An aspartate flanked by prolines in a loop near the N-terminus marks this site on a phage protein. The site also takes in nonpolar helix surfaces and an acidic tail.

Target sequence: MAVPDEPPNDPITASLLNAFRNTCRGRRYIAGAAGAFPMRLSAREISDWLEAHPLPLPRRYVDEVMFALDDVALAKDEE

Starting nanobody (VHH) binder: EVQLLESGGGEVQPGGSLRLSCAASGFTSSVALMHWYRQAPGKQREWVSTITGRGTTFYASSVKGRFTISRDNAKNTLYLQMSSLRAEDTAVYYCAKLTVSPSGAYITWYWGQGTLVTVKP

This is the structural model for those sequences.
């Protein structure tokens, strides 16, 4: 076990990470010379998930975390 | 490899201040989601604060107004400025980083070793 479980009272809870993972299933890609490039998630994609799966969090808070997760997901600095 | 090294812990009187540092390596902290967590003896590890790559900050209600998270991108270092410290703030404080793949399928947490903060009663 290299990574501990998500702690309680975390603003990046299992629910937000699950929401992010499921929203990413609809991620759009643009074809380029070196292959497909992922597009950033939009507020509409987040809204579509939340309409079916409400979270007990203010929408502004959910957006901030989801977009921050998307920034991390698309960063190229982990090499 | 990702490494996180906390420092700045120590003993302080109630109402005092401390500044914790987390030296990061193996990634560029300016785009990372960075966190402080703490764990008091006999309790579960709890979230304290988060800073996003865009500079947005979040705080647990128990520390809001007393703690300030910040980052120095030139030094690749995360900070937690703690003031108005109370006995209940006594804990080991951990720096943490979350990473996630574009598919959302791979979620990884990286943790530092922790630094002890003791607020005398």
């Amino acid at each position: 076990m290299a990574v501990p479980d998500e702690p309680p009272n975390d603003p990046i809870t299992a629910s937000l990470l699950n929401a992010f993972r499921n929203t990413c299933r609809g991620r759009r890609y643009i074809a380029g010379a070196a292959g497909a490039f992922p597009m950033r998630l939009s507020a509409r994609e987040i809204s579509d998930w939340l309409e079916a799966h409400p979270l007990p969090l203010p929408r502004r808070y959910v957006d901030e975390v989801m977009f921050a997760l998307d920034d991390v997901a698309l960063a190229k600095d982990e090499e | 490899e990702v490494q996180l090294l906390e420092s700045g812990g120590g003993e302080v009187q109630p109402g005092g201040s401390l500044r914790l540092s987390c030296a990061a390596s193996g990634f560029t902290s300016s785009v990372a989601l960075m966190h402080w967590y703490r764990q008091a003896p006999g309790k579960q590890r709890e979230w304290v604060s988060t800073i996003t790559g865009r500079g947005t900050t979040f705080y647990a209600s128990s520390v809001k107004g007393r703690f300030t998270i910040s980052r120095d991108n030139a030094k690749n270092t995360l900070y937690l400025q703690m003031s108005s410290l109370r006995a209940e703030d006594t804990a080991v404080y951990y720096c943490a980083k979350l990473t996630v793949s574009p598919s959302g399928a791979y979620i990884t947490w990286y943790w530092g070793q922790g630094t002890l903060v003791t607020v005398k009663p």

All structures and outcomes here came from model predictions rather than experiments. Numbering is sequential along each chain, not by an antibody scheme.

At the start, the binder's framework Y37 hydrogen-bonded to that aspartate, target D10. In the binder's CDR loops, R54 and K97 formed salt bridges with target D71 and E78, and V100 lay against target F20, L69 and A73. Each variant was made from the best design so far, the baseline, and compared with it.

T56S, A105D and W109Y together were predicted to strengthen binding and became the baseline. In CDR2, serine kept threonine's hydroxyl and its hydrogen bond to target E64. In CDR3, position 105 stayed unengaged, while Y109 grazed target D10 and I12 where tryptophan had made no lasting contact. These small differences did not single out a cause.

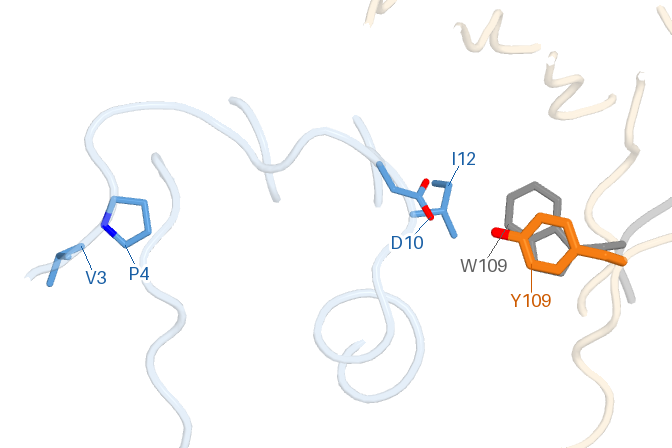
W109Y beside target D10 and I12, with the old side chain gray, the new one orange and target residues blue. The close-ups each come from a single predicted structure, whose polar contacts are dashed; the description keeps to bonds found in a majority of the models.

With R54S, T108S and Y109F, predicted affinity fell. CDR2 position 54 escaped the like charge of target R40 but lost its salt bridge to target D71. The binder shifted, with S108 brushing target D5 and F109 resting on target P7, P8 and L17. The added packing apparently did not compensate.

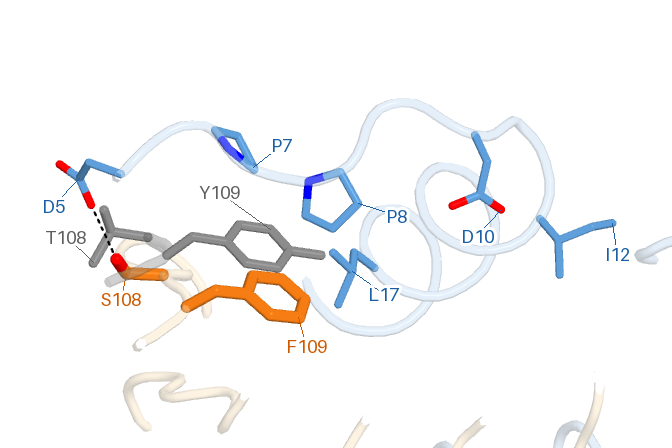
Y109F and T108S with target D5, P7, P8 and L17.

T99S and I107V, both in CDR3, raised predicted affinity and were kept. T99 had only skimmed target V72, whereas S99 hydrogen-bonded to target D77. V107 still met target L17, and binder D105 took over the contact with target R21. Pairing a hydroxyl with a carboxylate plausibly helped, though neither mutation was tested alone.

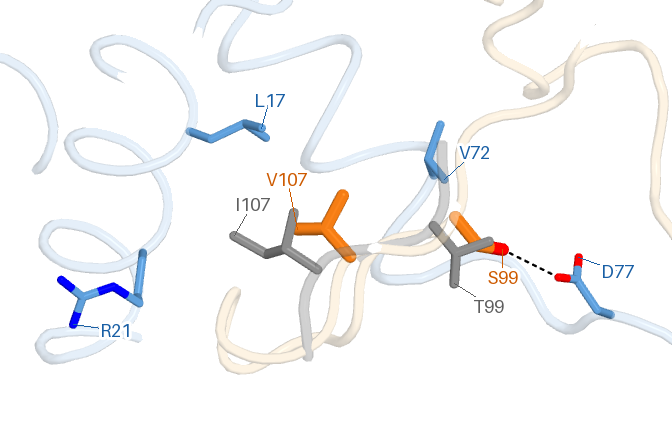
I107V and T99S with target L17, R21, V72 and D77.

Predicted affinity decreased sharply with V31I and R54S. Binder position 54 exchanged target F67 and the D71 salt bridge for a hydrogen bond to target E64, while the faint contacts of CDR1 position 31 moved to target A68. The repositioned binder gained hydrogen bonds to target D77 but lost the one from Y37 to target D10, probably a poor trade.

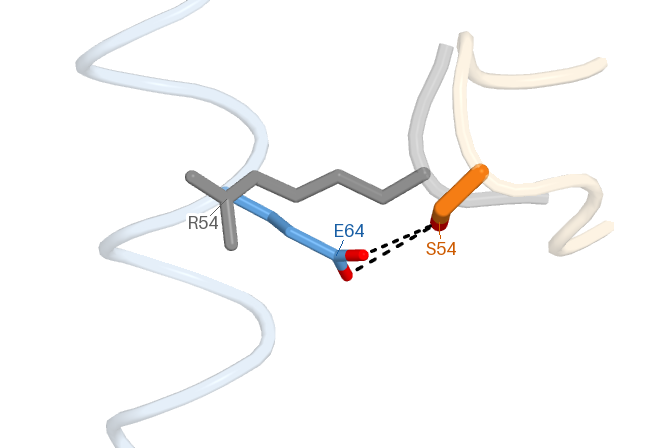
R54S near target E64, with the old binder laid onto the new pose.

The variant carrying L33V and F58L had lower predicted affinity. CDR1 position 33 moved from target I12 to V72, and CDR2 position 58 kept target Y61 but released P11. The pose changed, and binder Y37 again lost its bond to target D10. The smaller side chains may have supported that loop less well.

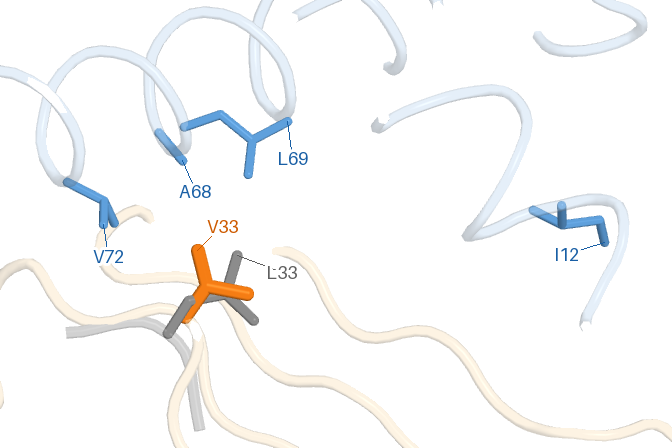
L33V among target I12, A68, L69 and V72.

Combining V31I, R54S and T108Y was predicted to weaken binding greatly. Y108 in CDR3, like the threonine before it, found no stable partner. Otherwise the pattern of V31I with R54S returned: the binder moved, S54 bonded to target E64, and contacts with target D10 and I12 were lost.

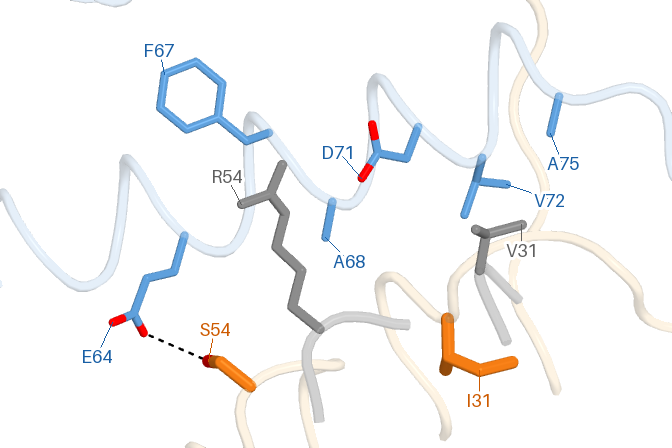
R54S and V31I with target E64, F67, A68 and D71.

For T28W, K97T and V100W, predicted affinity was far lower. The variant could not be placed reliably, so only the old contacts offered clues. T28 in CDR1 had brushed target K76, K97 had paired with target D77, and V100 had nestled among target F20, L69, V72 and A73. Removing a charge partner and crowding a snug nonpolar site were both plausible costs.

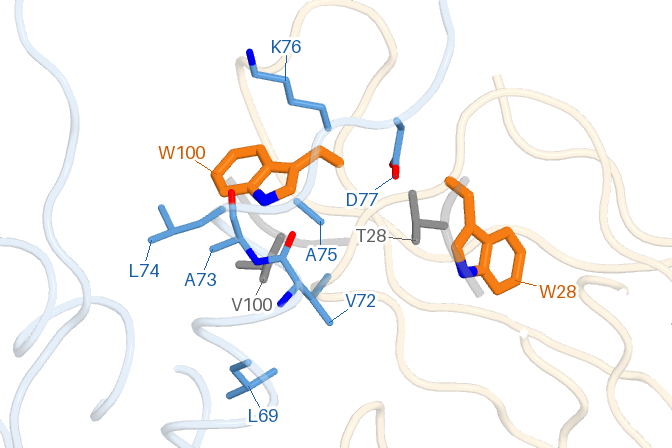
V100W and T28W laid onto the earlier design's pose, near target L69, V72, A73 and K76.

V31I, R54S and V107T brought a steep fall in predicted affinity, and no dependable binding geometry emerged. Serine could not reproduce arginine's salt bridge to target D71, and threonine put a hydroxyl where valine had met the nonpolar target L17. Either might have contributed.

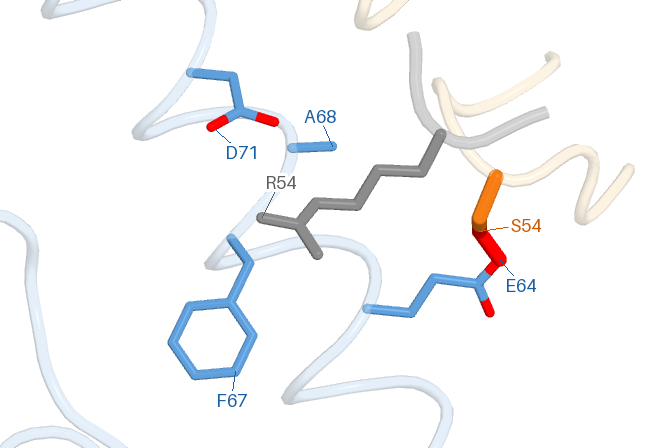
R54S with target E64, F67, A68 and D71.

G26L, F58V and S99T were predicted to weaken binding substantially. CDR1 position 26 swapped a backbone hydrogen bond with target E78 for packing against E79. V58 no longer reached target P11, and T99 leaned on target V72 instead of bonding to D77. The shifted binder also lost contacts with target D10 and I12, suggesting a loosened hold on both loop and tail.

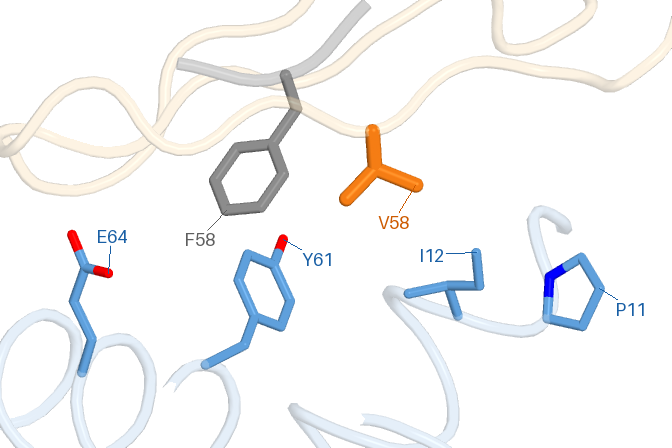
F58V with target P11, I12, Y61 and E64.

Predicted affinity decreased with G26D, S56T and G104A. In CDR3, A104 turned glancing contacts into packing against target F20 and R21, with a backbone hydrogen bond to the latter, and T56 kept its bond to target E64. However, binder positions 26 and 102 lost backbone hydrogen bonds to target E78 and R27, respectively. The acidic tail may also have repelled the new aspartate.

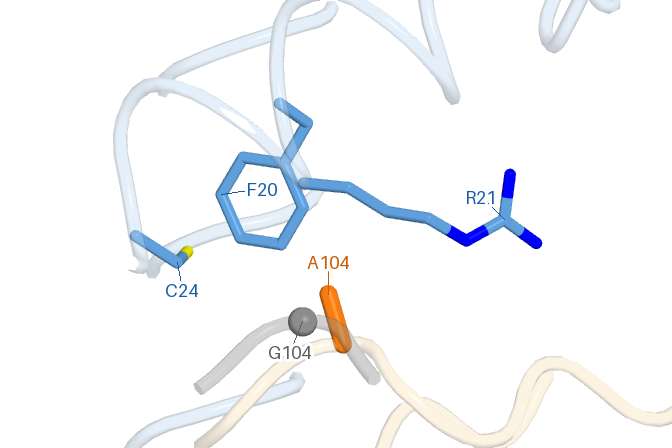
G104A beside target F20, R21 and C24.

Pairing V31I with Y109D lowered predicted affinity. Position 31 remained in light contact with target V72. Binder Y109 had hydrogen-bonded to target D10 in this baseline, but aspartate made no lasting contact, as might be expected of a shorter side chain facing a like charge. The binder moved, and Y37 lost its bond to target D10 too.

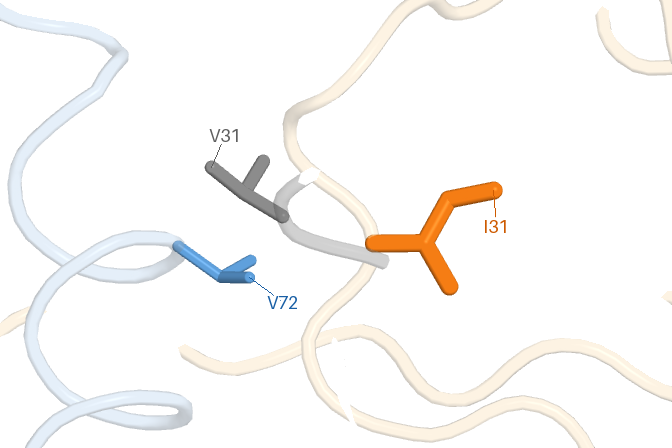
V31I near target V72, with the old binder laid onto the new pose.

With S29I, T52I and R54S, predicted affinity rose, and this variant became the baseline. CDR1 position 29 stayed unengaged. In CDR2, I52 kept threonine's contact with target A68 and added target E64, while S54 gave up the salt bridge to target D71 and hydrogen-bonded to E64. Unlike earlier R54S variants, this one held its pose. Isoleucine's extra nonpolar surface may have steadied CDR2 in arginine's absence, although no variant isolated it.

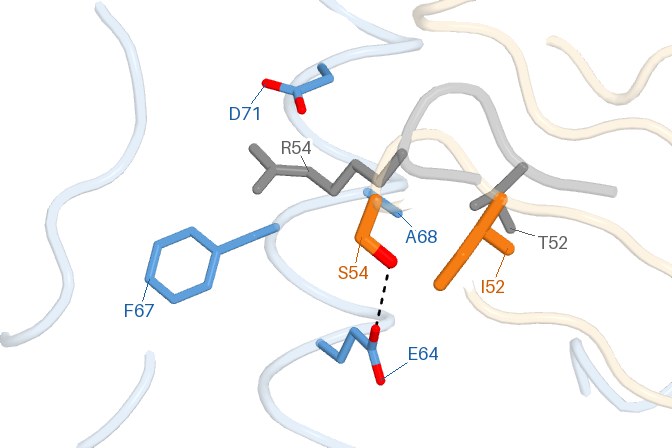
R54S and T52I with target E64, F67, A68 and D71.

V31I, I52L and Y106F left predicted affinity about the same and were not kept. Leucine covered target E64 and A68 as isoleucine had, I31 settled more closely against target A75, and CDR3 position 106 had no regular partner before or after. The two isomers at position 52 seemed interchangeable.

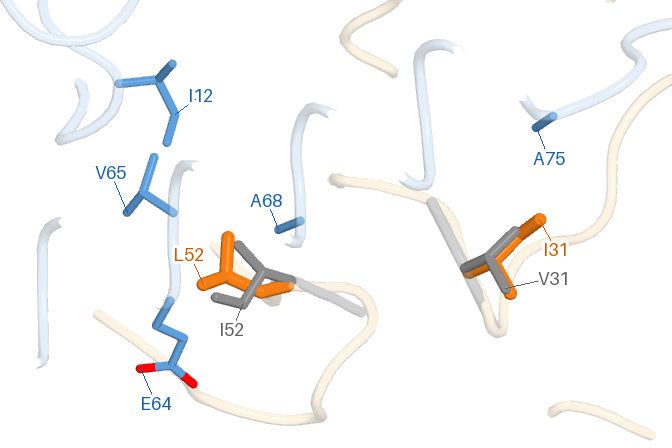
I52L and V31I with target E64, A68 and A75.

The combination of V31K, V100F and V107M had much lower predicted affinity, and its placement was too uncertain to read contacts from. All three valines had become longer residues, including the one against target L17. As with V100W, an aromatic ring may have overfilled the space among target F20, L69, V72 and A73, though the accompanying mutations could share the blame.

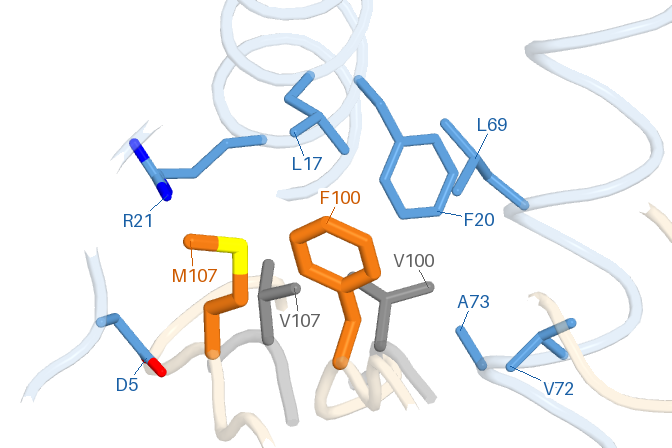
V100F and V107M with target L17, F20, L69, V72 and A73.

L33V, K97Q and S101M were predicted to weaken binding. V33 retained target I12 and added V72, while M101 in CDR3 only skirted target F20 and A73, as serine had. Neutral Q97 lost the salt bridge to target D77, the likeliest cost, though binder V100 also parted from target L69.

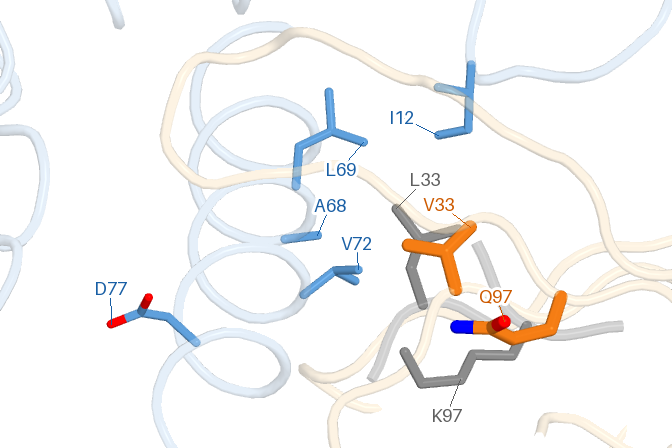
L33V and K97Q with target I12, V72 and D77.

Predicted affinity was essentially unchanged by V31I, A32S and I52L, so the baseline stood. CDR1 positions 31 and 32 kept their slight contacts around target V72, and L52 again matched isoleucine's packing against target E64 and A68.

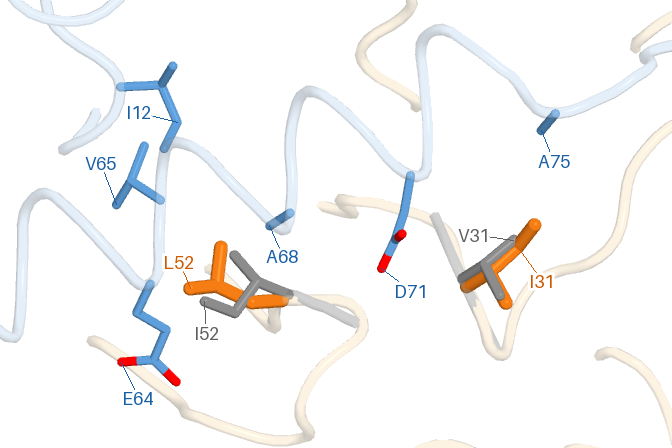
I52L and V31I with target E64, A68, D71 and A75.

The best design overall carried S29I, T52I, R54S, T56S, T99S, A105D, I107V and W109Y. Its predicted affinity was far higher than the starting design's, and its interface was modelled with confidence.

Final sequence: EVQLLESGGGEVQPGGSLRLSCAASGFTISVALMHWYRQAPGKQREWVSTIIGSGSTFYASSVKGRFTISRDNAKNTLYLQMSSLRAEDTAVYYCAKLSVSPSGDYVTYYWGQGTLVTVKP

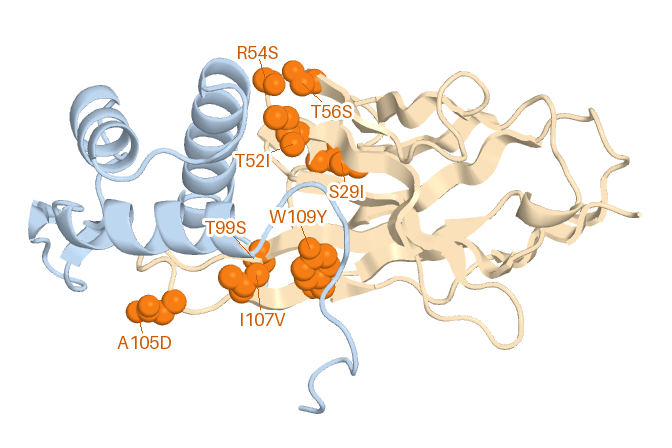
The final complex, with the target pale blue, the binder pale orange and side chains that differ from the start as orange spheres.

The predictions favored a binder that held the target's N-terminal loop, helices and acidic tail at once, although mutations came in groups and individual roles remained inferences. At the loop, they favored tyrosines at binder positions 37 and 109 to hydrogen-bond to target D10, with large nonpolar side chains at L33, W47, F58 and L98 covering target P11 and I12. Predicted affinity fell whenever the Y37 bond was lost.

On the helices, they favored compact valines at binder positions 100 and 107, isoleucine or leucine at 52, and small hydroxyl side chains at 54 and 56 facing target E64. At the tail, they favored a positive K97 and a hydrogen-bonding S99 for target D77, plus glycine at binder position 26, whose backbone paired with that of target E78.

The choices to avoid in the binder were aromatic bulk at 100, a neutral residue at 97, smaller side chains at 33 and 58, acids at 26 or 109, and removing R54 while position 52 was still threonine.